# Reading a nanobody interface, swap by swap

The target is a DUF3572 domain-containing protein from Rhodobacterales, possibly just one domain of it: MSDGDTRAIDRRLLAAHSEGDLATLVRLYREAGERAEADGDRDRAAFFLTHAWIYALEAGLGEAEVLRSVLRKWGRAA

The starting binder is a nanobody of 119 residues: QVQLQESGGGLVQAGGSLRLSCAASGSLSGIKDGGWYRQAPGKLRELVAAITSGGGTNYADSVKGRFTISRDNAKNTVYLQMNSLKAEDTAVYYCNALQHTSRGVELYWGQGTQVTVSS

The site is mostly helical. It offers aromatic side chains, including Tyr29, Phe47, Phe48, His51, Trp53 and Tyr55, alongside charged ones such as Asp43, Arg44 and Glu58. The nanobody meets it with all three CDR loops and part of its framework. Numbering is sequential along each chain and follows no antibody scheme. Every structure and outcome here is a computed prediction, with no laboratory measurement behind it.

## 1. Asparagine 58 to phenylalanine

What does swapping asparagine 58 to phenylalanine do to target engagement? It probably weakens it, so the starting design remains the running best. In CDR2, Asn58 rests against the target's Trp53 and Ile54. An aromatic ring might seem a natural partner for them, but the variant has no reliable pose, so its contacts cannot tell us what goes amiss.

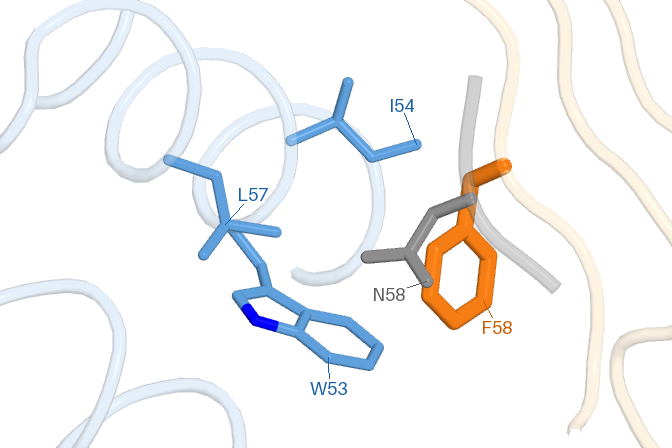
Asparagine 58 to phenylalanine beside the target's Trp53, Ile54 and Leu57, with the old side chain gray, the new one orange and target residues blue. In every panel, a dashed line is a polar contact in that particular model; only those that persist from model to model count as bonds in the text.

## 2. Valine 105 to leucine

Is valine 105 to leucine tolerated without loss of affinity? Yes, and predicted affinity rises greatly, making this the running best. In CDR3, Val105 lies against the target's Leu14. Leucine instead meets the target's Leu13, and its backbone hydrogen-bonds to the target's Arg44. The binder's Ile31 also settles against the target's Leu14 and His17. The longer hydrophobic side chain plausibly seats the loop better.

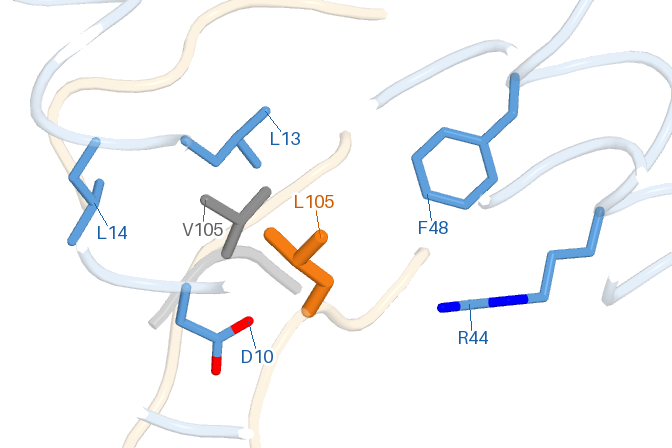
Valine 105 to leucine, with the target's Asp10, Leu13, Leu14, Arg44 and Phe48.

## 3. Isoleucine 51 to leucine

How does the isoleucine 51 to leucine variant bind compared with the running best? More weakly, by prediction, and it is set aside. Either side chain at this CDR2 position only grazes the target's His51. However, the backbone of the binder's Gly56 loses its hydrogen bond to the target's Glu58, so the altered branching may shift the loop.

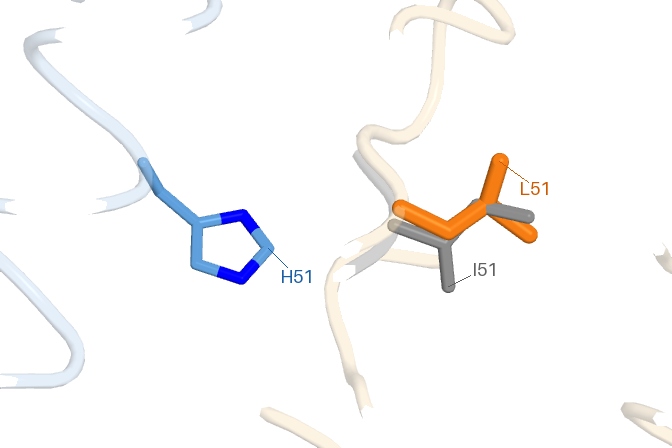
Isoleucine 51 to leucine near the target's His51.

## 4. Aspartate 33 to serine

How would binding shift with aspartate 33 swapped to serine? It would likely weaken sharply, and aspartate stays. In CDR1, Asp33 hydrogen-bonds to the target's Tyr29 and Tyr55 while nestling among those rings, Phe47 and His51. A carboxylate is a good acceptor for tyrosine hydroxyls. Shorter, uncharged serine presumably cannot replace it, though the variant's pose is too uncertain to inspect.

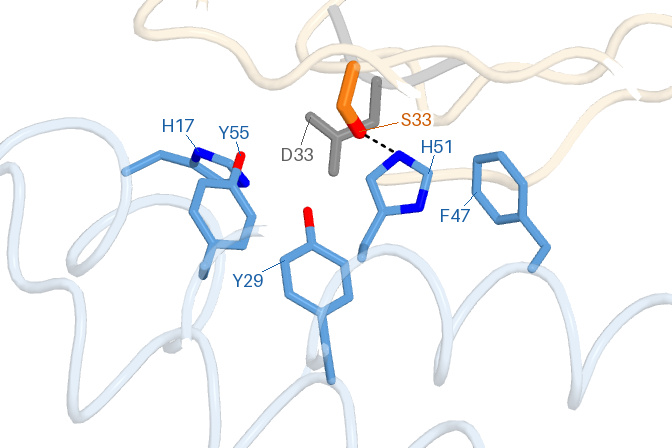
Aspartate 33 to serine among the target's His17, Tyr29, Phe47, His51 and Tyr55.

## 5. Serine 102 to arginine

What follows for engagement from swapping serine 102 to arginine? Probably a decline, so we keep serine. Both residues merely brush the target's Arg7 from CDR3. Farther away, the binder's Lys32 picks up the target's His17, but Ile31 loses its packing and Leu105 its backbone hydrogen bond. The cost may be indirect, since position 102 hardly meets the target.

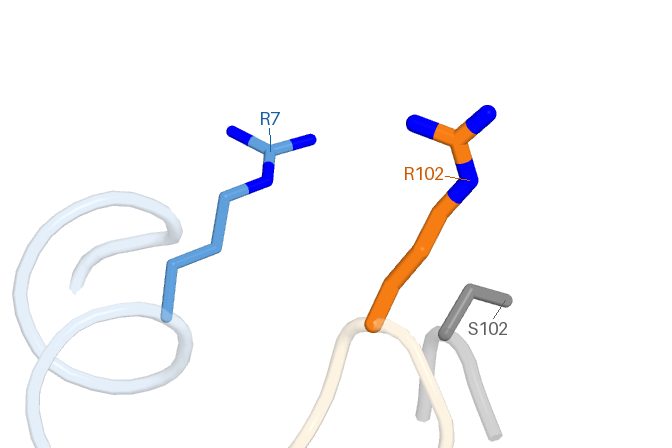
Serine 102 to arginine near the target's Arg7.

## 6. Leucine 98 to valine

Can the binder take leucine 98 to valine and keep its affinity? No, the predicted loss is large, and leucine stays. From CDR3, Leu98 reaches the target's Tyr29, Phe47 and Phe48, whereas valine reaches only Phe47. The binder's Trp109 also parts from the target's Asp43. Valine is hydrophobic too, but apparently too short to fill this aromatic cluster.

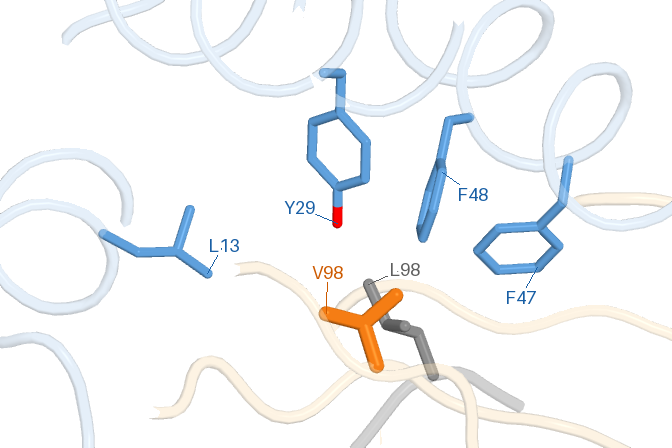
Leucine 98 to valine, with the target's Leu13, Tyr29, Phe47 and Phe48.

## 7. Serine 53 to glutamine

How does the serine 53 to glutamine variant compare with the running best? It is modelled to bind far more weakly and is dropped. In CDR2, Ser53 makes a backbone hydrogen bond to the target's Tyr55. Glutamine instead packs against and hydrogen-bonds to the target's His17, while the binder's Leu105 loses its bond to the target's Arg44. Accommodating the longer side chain may displace the binder.

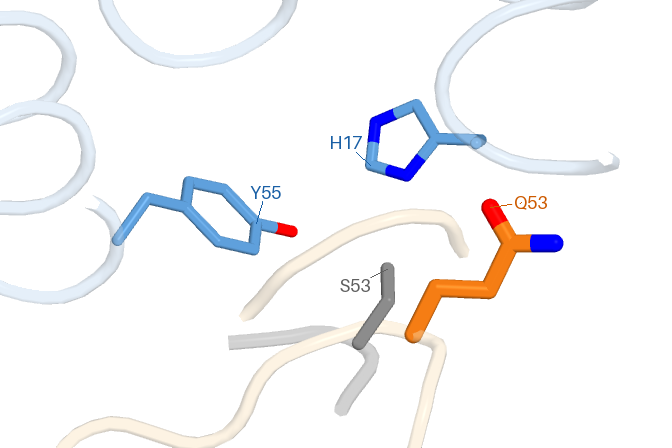
Serine 53 to glutamine beside the target's His17 and Tyr55.

## 8. Serine 102 to isoleucine

Which way would binding move with serine 102 to isoleucine? It would likely weaken, so serine remains. Its faint touch on the target's Arg7 gives way to no lasting contact. As with arginine here, the binder's Ile31 packing and Leu105 backbone bond disappear. Since charged and hydrophobic replacements behave alike, charge repulsion cannot be the whole story; the loop may prefer a small residue.

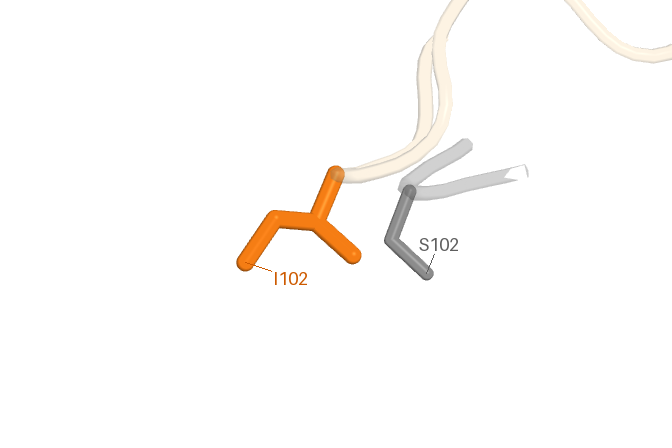
Serine 102 to isoleucine, with no target residue near enough to draw.

## 9. Asparagine 58 to glutamate

What should we expect of engagement after asparagine 58 to glutamate? Probably weaker engagement, and the running best stands. Glutamate lies against the target's Trp53 and Ile54 just as asparagine does, so the contacts do not explain the decline. With phenylalanine also disfavored, compact, neutral asparagine may simply fit better.

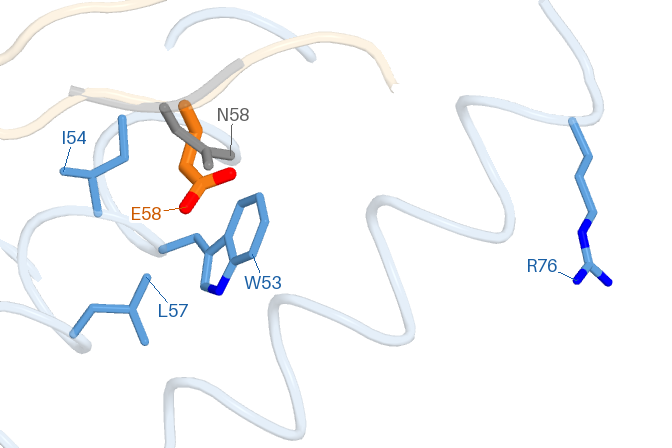
Asparagine 58 to glutamate, with the target's Trp53, Ile54, Leu57 and Arg76.

## 10. Tyrosine 59 to arginine

Does affinity survive tyrosine 59 to arginine? Not fully: it is predicted to fall, and tyrosine stays. Neither residue at this CDR2 position holds a persistent contact with the target, so the interface offers no explanation.

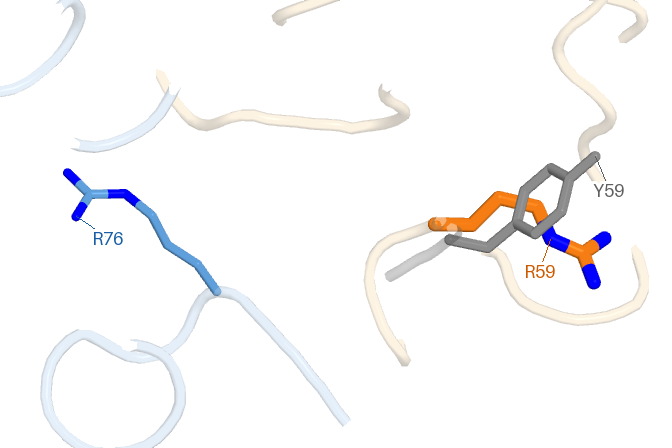
Tyrosine 59 to arginine, with the target's Arg76.

## 11. Aspartate 33 to glycine

How does the aspartate 33 to glycine variant bind relative to the running best? Less tightly, in the prediction, so it is discarded. The hydrogen bonds to the target's Tyr29 and Tyr55 vanish, leaving only glancing contact with its Phe47 and His51. The binder's Gly34 also loses its backbone bond to that histidine. Both replacements at 33 point to the carboxylate's value, though it is unclear why glycine costs less than serine.

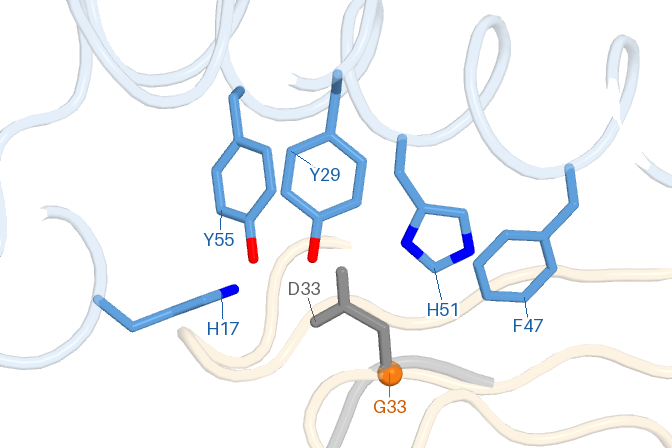
Aspartate 33 to glycine among the target's His17, Tyr29, Phe47, His51 and Tyr55.

## 12. Glycine 56 to leucine

How would binding respond to glycine 56 to leucine? It would likely weaken, so glycine is kept. This CDR2 position trades a backbone hydrogen bond to the target's Glu58 for packing against its Ile54, Tyr55 and Glu58. Meanwhile, the binder's Asp33 stops packing against the target's Tyr29 and Tyr55. The added bulk seems to disturb more than it contributes.

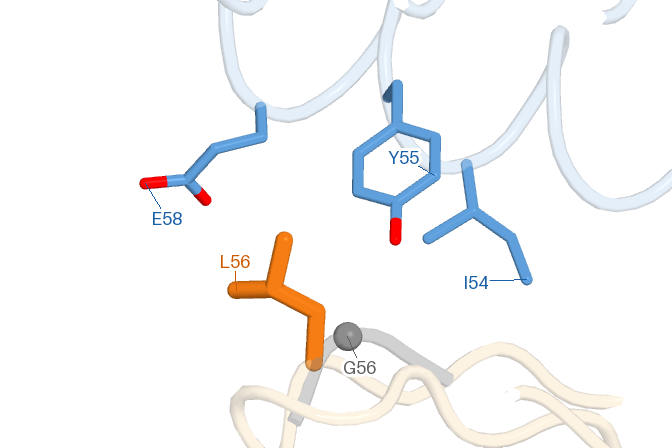
Glycine 56 to leucine beside the target's Ile54, Tyr55 and Glu58.

## 13. Threonine 52 to arginine

What does threonine 52 to arginine mean for engagement? Probably a steep drop, and threonine stays. In CDR2, Thr52 sits against the target's Ile54 and Tyr55 and hydrogen-bonds to its Glu58. Arginine forms a salt bridge with that glutamate but leaves Ile54, and the binder's Gly34 and Gly56 lose their backbone bonds to the target. The charges match, yet the space is probably too tight.

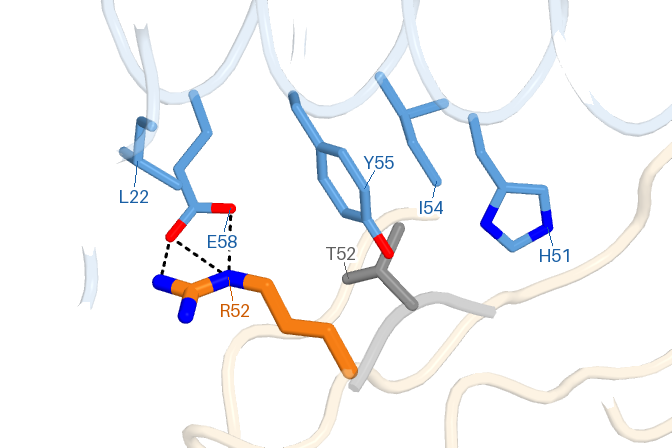
Threonine 52 to arginine, with the target's Leu22, His51, Ile54, Tyr55 and Glu58.

## 14. Glycine 104 to tyrosine

Is glycine 104 to tyrosine accepted at no cost in affinity? No, computed affinity falls, and glycine remains. In CDR3, Gly104 skims the target's Asp10. Tyrosine adds a backbone hydrogen bond to it and leans on the target's Thr6. However, the binder's Arg103 now lies near the target's Arg7, and those like charges may offset the gains.

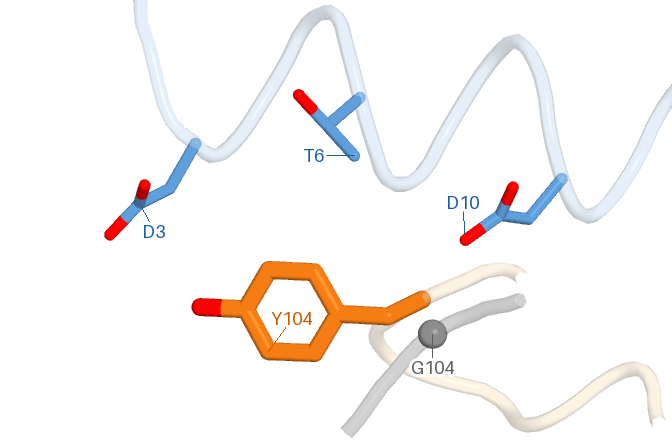
Glycine 104 to tyrosine near the target's Asp3, Thr6 and Asp10.

## 15. Glycine 54 to arginine

How does the glycine 54 to arginine variant bind next to the running best? It is predicted to bind more tightly and becomes the running best. Gly54, in CDR2, has no stable target contact. Arginine lies along the target's Leu22 and Tyr55 and forms a salt bridge with its Glu58. In the framework, the binder's Tyr37 gains a hold on the target's Asp43. Ile31's packing and Gly56's backbone bond are lost, so neither seems essential. Unlike position 52, this one apparently has room for arginine.

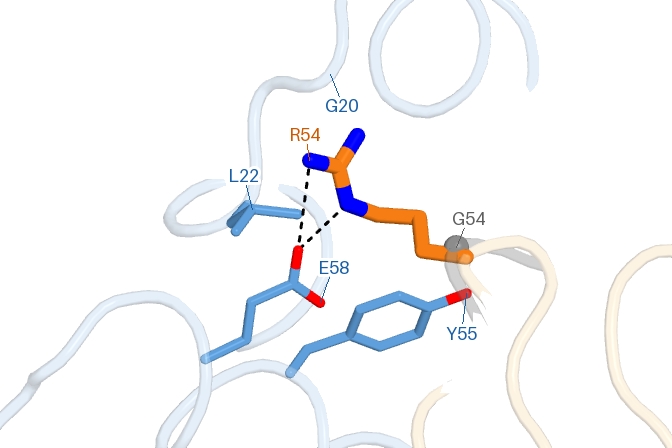
Glycine 54 to arginine, with the target's Gly20, Leu22, Tyr55 and Glu58.

## 16. Glycine 34 to glutamate

Where would binding go with glycine 34 to glutamate? It would likely weaken greatly, so glycine stays. In CDR1, Gly34 hydrogen-bonds through its backbone to the target's His51, which glutamate only grazes. The binder's Tyr37 and Leu47 also lose their contacts with the target's Asp43 and Ala46, respectively. The larger, charged side chain may prevent close approach.

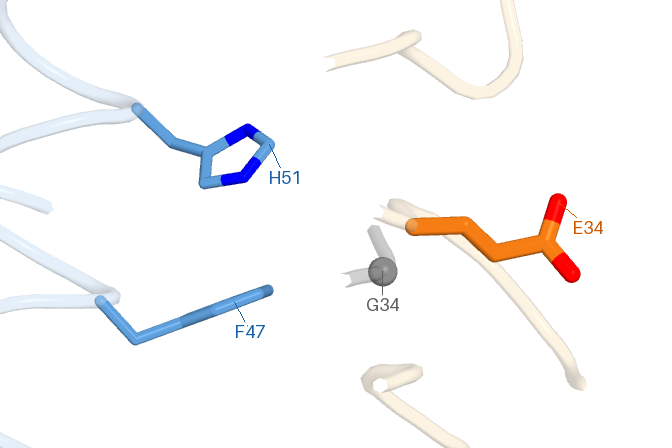
Glycine 34 to glutamate near the target's Phe47 and His51.

## What this target wants

The overall best design carries valine 105 to leucine and glycine 54 to arginine. It has a confidently modelled interface and is predicted to bind far better than the start.

Its sequence is: QVQLQESGGGLVQAGGSLRLSCAASGSLSGIKDGGWYRQAPGKLRELVAAITSRGGTNYADSVKGRFTISRDNAKNTVYLQMNSLKAEDTAVYYCNALQHTSRGLELYWGQGTQVTVSS

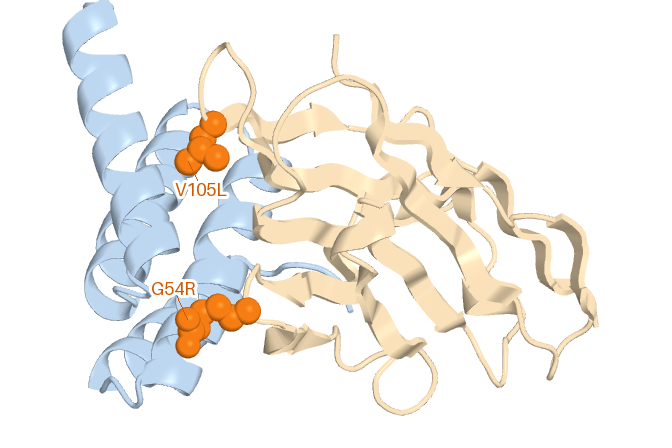
The whole final complex, with the target pale blue, the binder pale orange and the side chains that differ from the start as orange spheres.

The predictions favor a carboxylate at binder position 33 for the target's Tyr29 and Tyr55. They favor leucine over valine both at 98, against the target's Phe47 and Phe48, and at 105, against its Leu13 and Leu14. For the target's Glu58, they favor an arginine reaching from position 54. The binder's framework residues Tyr37, Arg45 and Trp109 gather around the target's Asp43, though no trial swaps them.

Elsewhere on the binder, the predictions favor staying compact: glycine at 34, 56 and 104, threonine at 52, serine at 53 and 102, and asparagine at 58. They argue against shortening Asp33 or Leu98, against crowding those compact positions, and against assuming that Ile51 or Tyr59 is free to change because it has little target contact. A new salt bridge or hydrogen bond appears to help only when the surrounding interface can accommodate it.